Side-Chain Chemistry at a Mixed Apolar and Charged Surface of Holo-[acyl-carrier-protein] Synthase

The target is holo-[acyl-carrier-protein] synthase from Nocardia, an enzyme that attaches the phosphopantetheine arm to acyl carrier protein. The binder is a minibinder of 74 residues. Every structure and every outcome below comes from computation; none has been measured in a laboratory.

Target sequence: MTAAHVGVDLVFQPEFEQVVARHGQRFLHRVFTDTERAYCAAQGAAGPASLAARFAAKEATFKALASAVPTLRWREIETVSRDDGRPVLRLHEHTRAAALAHGCVGSSISLSHDGDYAIAMVALHFTTPIDPL

Starting binder sequence: SERREEIRRKFERLAELIRRGPRSPEERAEYERLKRELEEADPLFAALIFSMERNGPDLFQALLEEALDAADEQ

In silico complex, binder last:
Amino acid sequence: MTAAHVGVDLVFQPEFEQVVARHGQRFLHRVFTDTERAYCAAQGAAGPASLAARFAAKEATFKALASAVPTLRWREIETVSRDDGRPVLRLHEHTRAAALAHGCVGSSISLSHDGDYAIAMVALHFTTPIDPL
Amino acid sequence: SERREEIRRKFERLAELIRRGPRSPEERAEYERLKRELEEADPLFAALIFSMERNGPDLFQALLEEALDAADEQ
């Protein structure tokens, strides 16, 4: 039996794109994994929105972790695409270890973008309820 | 360690300005200066500031220690 810890994040793409333009590849390499950057680059015109959605996913995941994890390590929260195109969340190294230690056993993620906004919703499945009734 | 404390002071001040909003032209200029200085120091700080501005200061403490750890690795 598990309980969902939910995080949601909304990114205004023009503002995010200004940050990317100002800081360039150094920013992208510090925040995104090689896999994330390669996927988004392959999306053509949808690439910038796909990148913003993955940034939103990192923030949404951190919100869903709440006090279970003391720090956010951007590259350790990765969105990958399955063969059918569905996004899957991967936690790595310190972030993964801390989540597991606090009872996280799984995750679900959904991404979308429309107009100038990208959104990510993350549910982390824990063995202990976060807010009892 | 001196650099770590300088970065901490800048982020703490920036978080205060985000929480209550700059209240004068001097504070608005200070806000923009702090942003530029931190972003120039490390592009990872640009991600942290973008997050702080959108998610508020409550996430700041969790993000600040990561920023300080990153600065120590430089």

The site poses a problem of mixed chemistry. Aromatic target residues (Phe16, Phe27, Phe55, Phe62 and Trp74) offer apolar surface, but charged ones stand among them: Asp9, Glu15 and Glu59 are acidic, while Arg26, Arg30, Lys63 and Arg73 are basic. A binder must bury apolar side chains against the first group without leaving the second unsatisfied. The starting design meets the site mostly with helix 3, where Ala47 and Phe50 face the aromatics and Arg54 pairs with Asp9 and Glu59. Helix 4 adds Leu63 and Glu66 near Phe62, Leu72 and Arg73.

1. The first variant carries two mutations in helix 3 of the binder: glutamate in place of Ala46 and asparagine in place of Ala47. Ala46 sits against the target's His23 and Phe27, and Ala47 against Phe27, Phe55 and Trp74. For this double variant, binding to the target probably deteriorates badly, and the starting design remains the best so far. The model finds no definite placement for either new side chain. A likely reason is that both mutations put polar groups where small apolar ones met aromatic rings, though the pair cannot be separated here.

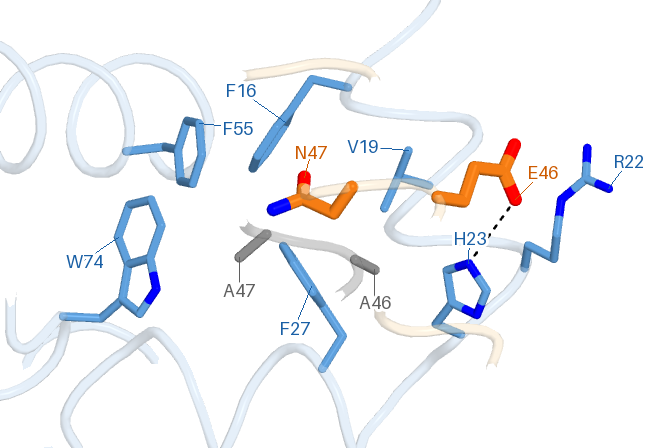
Glutamate in place of Ala46 and asparagine in place of Ala47 (old side chains gray, new ones orange), with target residues including His23, Phe27, Phe55 and Trp74 in blue. In every panel, a dashed line is a polar contact in that particular model; the description keeps to bonds found in a majority of the models.

2. The next variant places isoleucine in place of Asn55, near the end of helix 3. Asn55 hydrogen-bonds to the target's Lys63 and lies against it. Once this mutation is made, the binder is predicted to bind the target about as before, so the best design so far is unchanged. Ile55 keeps its contact with Lys63 but gives up the hydrogen bond. Apolar contact with the long lysine side chain may roughly offset that loss.

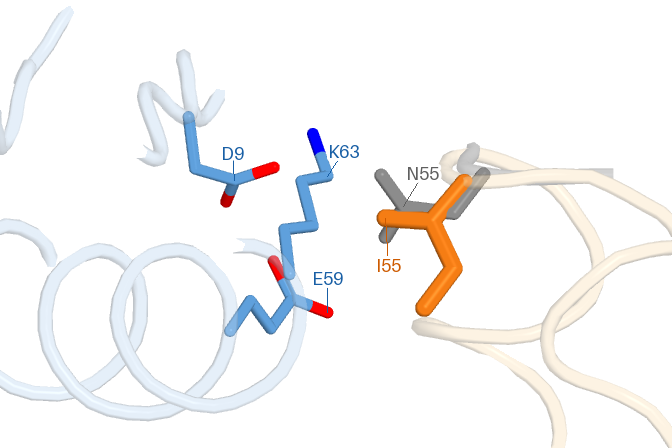
Isoleucine in place of Asn55, shown with target residues Asp9, Glu59 and Lys63.

3. Here lysine takes the place of Ala47, whose small side chain touches the target's Phe27, Phe55 and Trp74. The mutation seems to diminish affinity severely, by the model's reckoning, and the starting design is kept. No reliable contacts can be listed for Lys47, because the predicted complex loses its definition. The probable difficulty is a long, charged side chain in a space lined by aromatic residues.

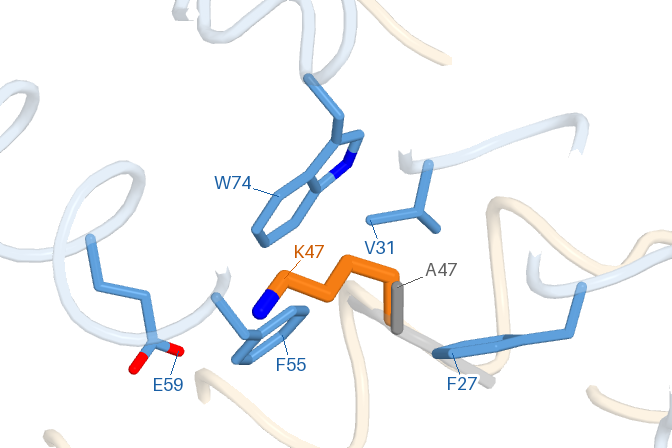
Lysine in place of Ala47, laid onto the earlier design's pose, near target residues Phe27, Phe55 and Trp74.

4. This variant has arginine in place of Phe50. The phenylalanine is a central apolar residue of helix 3, touching Val11, Glu15, Phe16 and Phe55 of the target. From what the model says, the mutation very likely diminishes binding, and by a large margin; Phe50 stays. The arginine has no trustworthy position. Although Glu15 is close by and oppositely charged, that attraction apparently does not make up for the aromatic surface lost against Phe16 and Phe55.

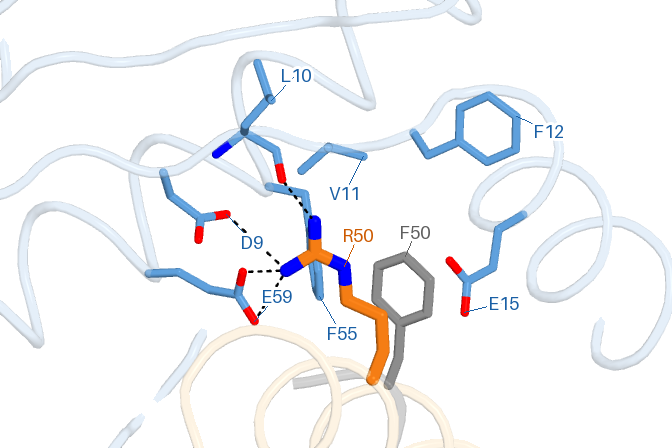
Arginine in place of Phe50, shown with target residues including Val11, Glu15 and Phe55.

5. Position 47 changes again, now with tryptophan in place of the alanine that meets Phe27, Phe55 and Trp74. For the tryptophan variant, binding to the target probably deteriorates sharply, and the best design so far still carries Ala47. Once more the model gives no dependable pose. Tryptophan is aromatic, like its would-be neighbors, so polarity is not the obvious problem; its bulk is the likelier one.

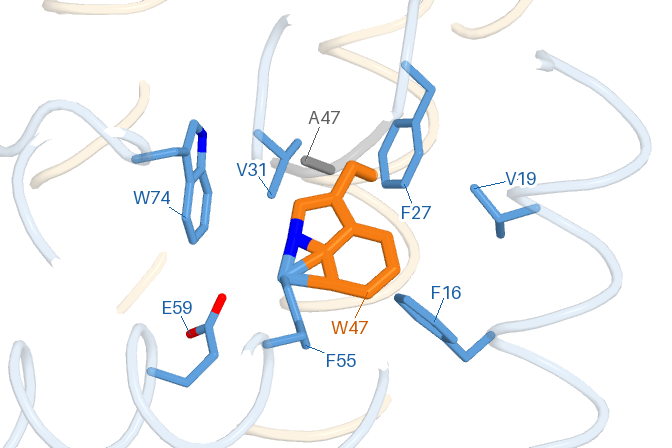
Tryptophan in place of Ala47, near target residues including Phe27, Phe55 and Trp74.

6. Alanine now stands in place of Ser51, a helix 3 residue that hydrogen-bonds to the target's Glu59. With this variant adopted, the binder is expected to bind the target as before, to within a small difference, and the starting design is retained. Ala51 makes only slight contact with Glu59 and Trp74. The serine's hydrogen bond therefore seems dispensable, perhaps because Arg54 of the binder also engages Glu59.

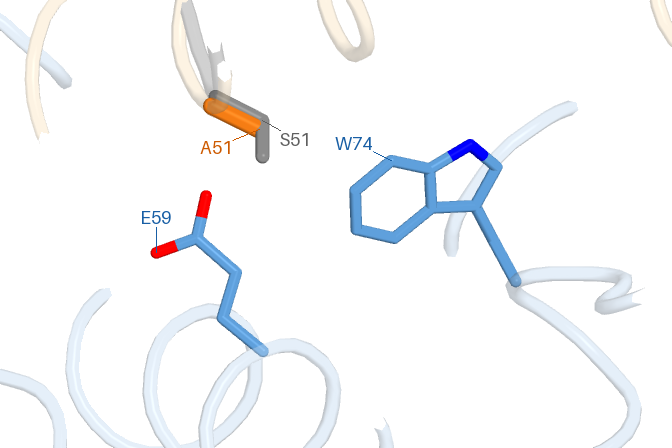
Alanine in place of Ser51, shown with target residues Glu59 and Trp74.

7. Asparagine in place of Ala47 returns, this time without a mutation at position 46. The alanine's partners are again Phe27, Phe55 and Trp74 of the target. By prediction, the single mutation seems to diminish affinity greatly, and Ala47 is kept. The complex has no settled pose. This variant isolates one half of the first pair and shows that Asn47 alone is enough for a large predicted loss; the effect of Glu46 remains unknown. Asparagine is both larger and more polar than alanine, and either property could hurt beside aromatic rings.

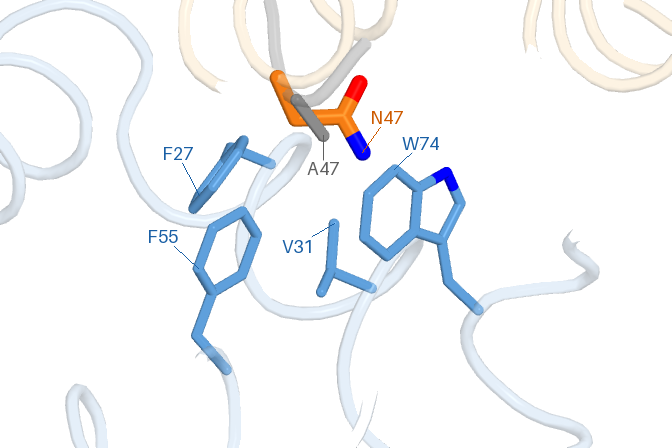
Asparagine alone in place of Ala47, near target residues Phe27, Val31, Phe55 and Trp74.

8. At the start of helix 3, phenylalanine comes in place of Pro43, which lies against the target's Arg26 and Phe27. From what the model says, the mutation likely diminishes binding, a plain loss though not among the most severe, and the proline stays. Phe43 still touches Arg26 and Phe27 and adds His23. The contacts alone do not explain the loss; a larger contact list is evidently no guarantee of a better predicted binder.

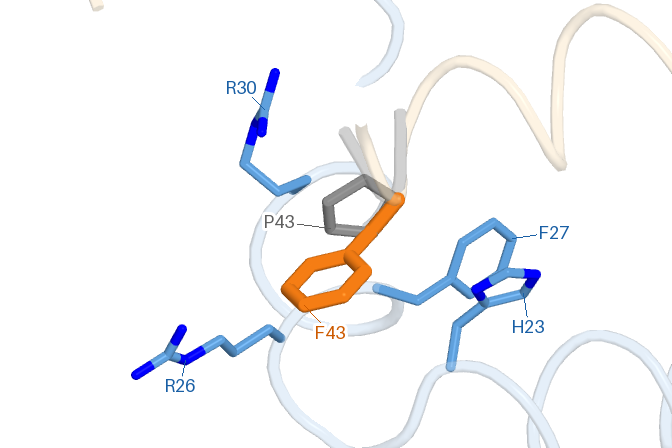
Phenylalanine in place of Pro43, shown with target residues His23, Arg26, Phe27 and Arg30.

9. Alanine in place of Phe50 tests the same central position by shrinking it. The phenylalanine touches Val11, Glu15, Phe16 and Phe55 of the target. For the alanine variant, binding to the target probably deteriorates drastically, so Phe50 remains in the best design so far. No confident arrangement emerges around Ala50. Alanine is apolar but small, which suggests that the site needs the bulk of the ring, and not merely the absence of charge.

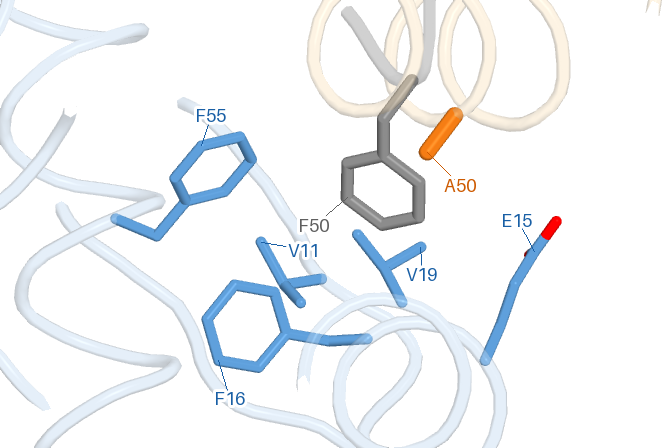
Alanine in place of Phe50, near target residues Val11, Glu15, Phe16, Val19 and Phe55.

10. Two mutations arrive together: tyrosine in place of Phe50 and aspartate in place of Glu66. Phe50 has the contacts just described, while Glu66, in helix 4, touches Thr71, Leu72 and Arg73 and forms a salt bridge with Arg73. Once both are adopted, the binder is predicted to bind the target more tightly, a clear gain, and this pair becomes the best design so far. Tyr50 still meets Glu15, Phe16 and Phe55 and adds Val19, though it no longer contacts Val11. Asp66 keeps the salt bridge and adds hydrogen bonds to Thr71 and to the backbone of Leu72. Retained aromatic and acidic character is consistent with the gain, but the two contributions cannot be told apart.

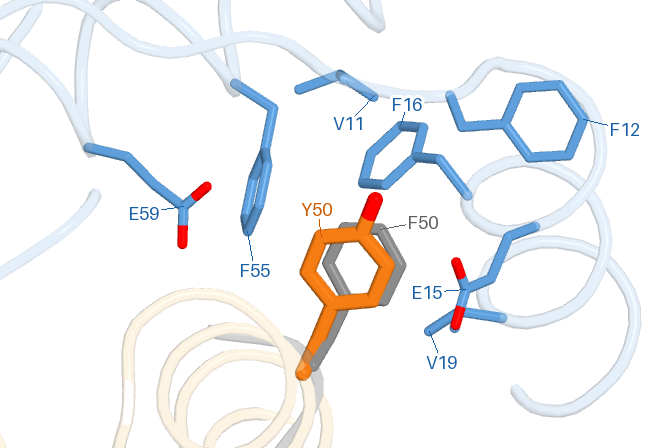
Tyrosine in place of Phe50, shown with target residues including Glu15, Phe16, Val19 and Phe55.

11. Proline in place of Ala62 changes a helix 4 residue that has no steady contact with the target. The mutation seems to diminish affinity heavily, as modelled, and the Tyr50 and Asp66 design is kept. Pro62 only grazes the target's Pro70. Elsewhere, Tyr50 loses Val19 and Asp66 loses its hydrogen bond to the backbone of Leu72. Proline cannot donate a backbone hydrogen bond, so it probably disturbs helix 4 itself, and with it the neighbors that do reach the target.

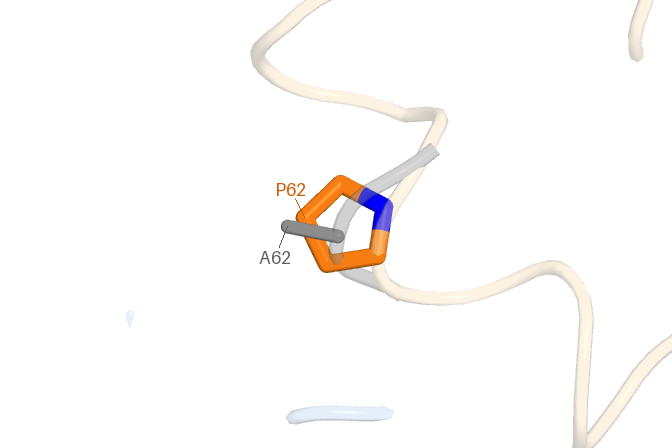
Proline in place of Ala62, a position with no target residue close enough to be drawn.

12. Proline appears again, now in place of Leu59 near the start of helix 4. In the best design so far, Leu59 makes only marginal contact with the target's Ala66. From what the model says, this mutation likely enhances binding by a clear step, and Pro59 is carried forward. Pro59 lies against Lys63. Asp42 of the binder gains a salt bridge with Arg26, and the backbone of Ala62 now hydrogen-bonds to that of Leu72. Early in a helix, proline is generally easier to accommodate than in its middle, which may be why this one is tolerated.

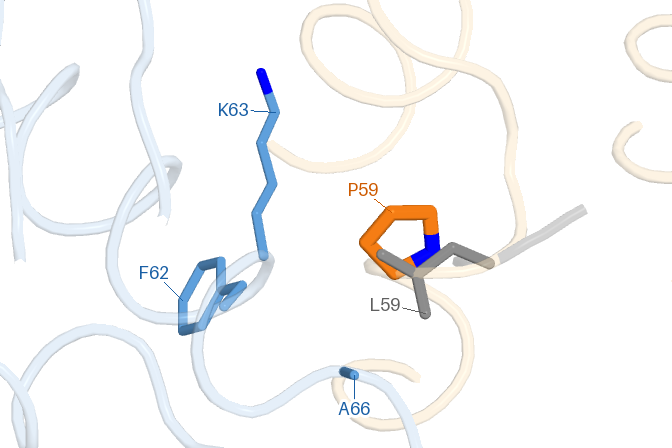
Proline in place of Leu59, shown with target residues Phe62, Lys63 and Ala66.

13. Threonine in place of Asp66 removes an acidic side chain that now forms a salt bridge with the target's Arg73 and a hydrogen bond to the backbone of Trp74. For the threonine variant, binding to the target probably deteriorates by a wide margin, so Asp66 stays. Thr66 touches Thr71 and Leu72 instead. The binder's Glu73 picks up a salt bridge with Arg73, yet this does not rescue the prediction. The likely cause is the loss of negative charge at position 66.

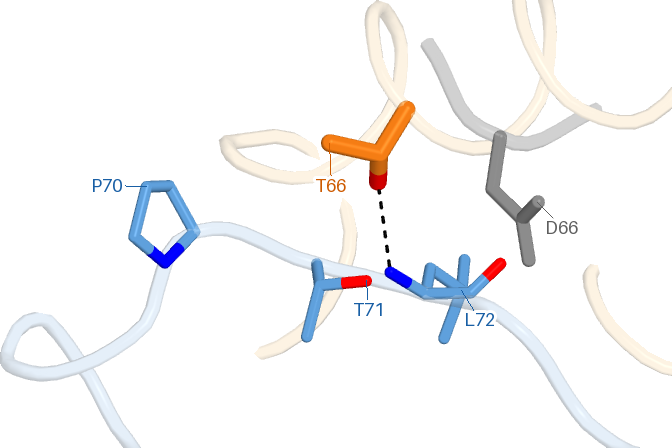
Threonine in place of Asp66, with the old binder laid onto the new pose, near target residues Pro70, Thr71 and Leu72.

14. Isoleucine in place of Asn55 is tried again, now in a design that also has Tyr50, Pro59 and Asp66. Asn55 still hydrogen-bonds to Lys63 and lies against it. With the isoleucine adopted, the binder is predicted to bind the target more tightly, a clear improvement, and Ile55 joins the best design so far. It touches both Glu59 and Lys63, without the hydrogen bond. The same mutation made little difference in the starting design, so its value seems to depend on its surroundings; the contacts do not show how.

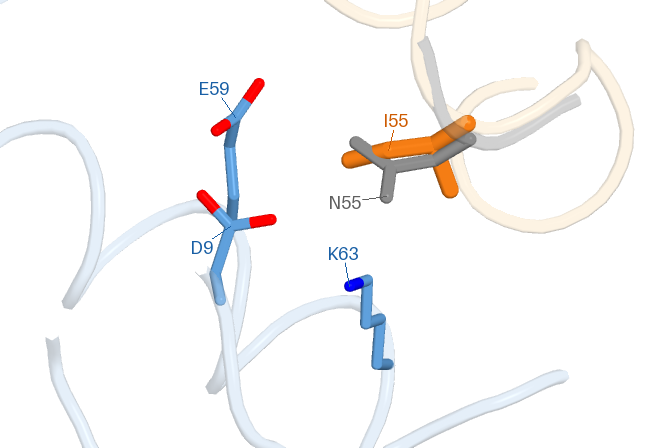
Isoleucine in place of Asn55 in the later design, shown with target residues Asp9, Glu59 and Lys63.

15. Valine in place of Leu63 trims an apolar residue of helix 4 that meets Phe62, Leu72, Arg73 and Trp74 of the target. In the model's view, this mutation seems to diminish affinity strongly, and the leucine is retained. Val63 keeps Leu72 and Trp74 and gains Thr71, but loses Phe62 and Arg73. Valine is shorter than leucine, so it probably fills this part of the interface less well.

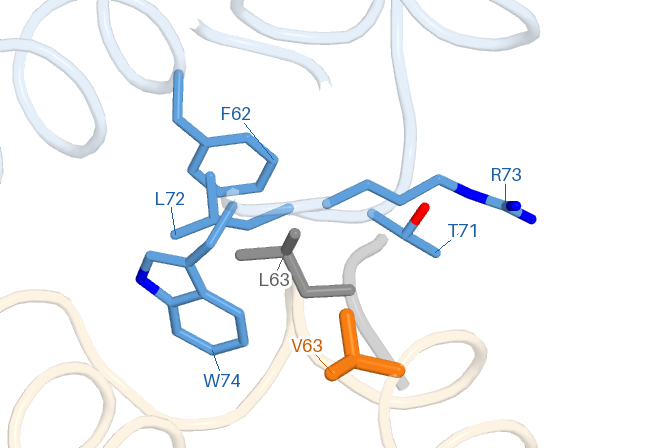
Valine in place of Leu63, near target residues Phe62, Thr71, Leu72, Arg73 and Trp74.

16. In helix 2, arginine in place of Glu39 reverses a charge. The glutamate lies against the target's His23. From what the model says, the mutation likely diminishes binding, again by a large amount, and Glu39 stays. The new side chain has no reliable placement. Arg22 and Arg26 flank His23 in the target's sequence, so repulsion between like charges is a reasonable inference.

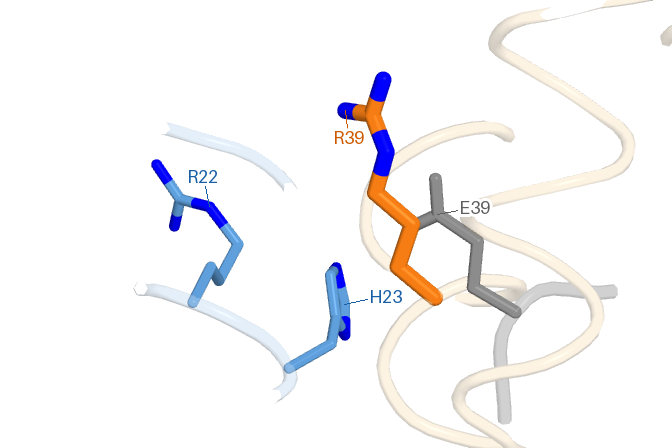
Arginine in place of Glu39, shown with target residues Arg22 and His23.

17. The last variant pairs methionine in place of Ala46 with glutamine in place of Arg54. Ala46 touches His23 and Phe27, while Arg54 forms salt bridges with Asp9 and Glu59 and hydrogen-bonds to the backbone of Leu10. For this double variant, binding to the target probably deteriorates severely, and neither mutation is kept. The model offers no definite pose. Glutamine has no charge with which to answer two acids, a plausible cause, but the larger Met46 may share the blame.

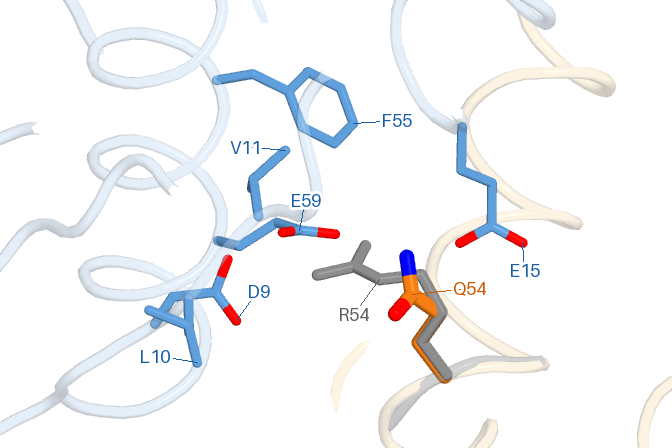
Glutamine in place of Arg54, laid onto the earlier design's pose, near target residues including Asp9, Leu10 and Glu59.

The overall best is therefore the design with Tyr50, Ile55, Pro59 and Asp66, predicted to bind far better than the starting design.

Final binder sequence: SERREEIRRKFERLAELIRRGPRSPEERAEYERLKRELEEADPLFAALIYSMERIGPDPFQALLEDALDAADEQ

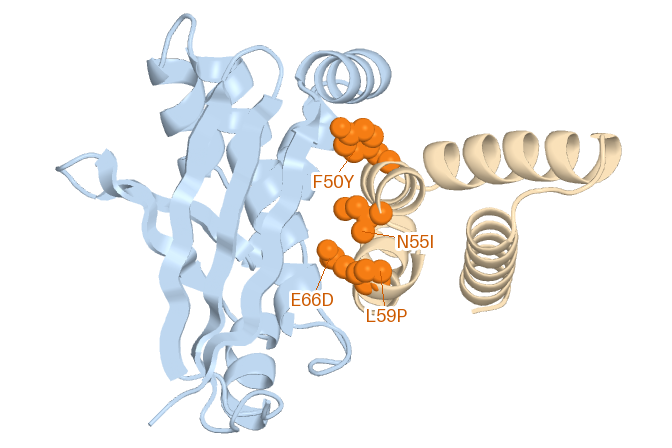
The whole final complex, with the target pale blue, the binder pale orange, and the side chains that differ from the start as orange spheres.

What, then, does this target want from a binder? The predictions favor a helix with a small apolar residue at its center: Ala47, beside Phe27, Phe55 and Trp74, where lysine, asparagine and tryptophan all fail. Position 50 calls for a large aromatic side chain against Phe16 and Phe55. Arginine and alanine both fare badly there, and tyrosine serves well, though its gain came together with Asp66.

Around this core, charge should complement the target. An acid at position 66 answers Arg73, and Glu39 suits the basic neighborhood of His23. Arg54 appears to matter for Asp9 and Glu59, but it was changed only alongside Ala46, so neither position has a verdict of its own. Leucine is preferred to valine at position 63, and proline to phenylalanine at 43. Position 51 tolerates serine or alanine, while isoleucine at 55 helps only in the later design.

The predictions advise against bulk or polarity at position 47, lost charge at 66, reversed charge at 39, and proline at 62, even though proline at 59 is favorable.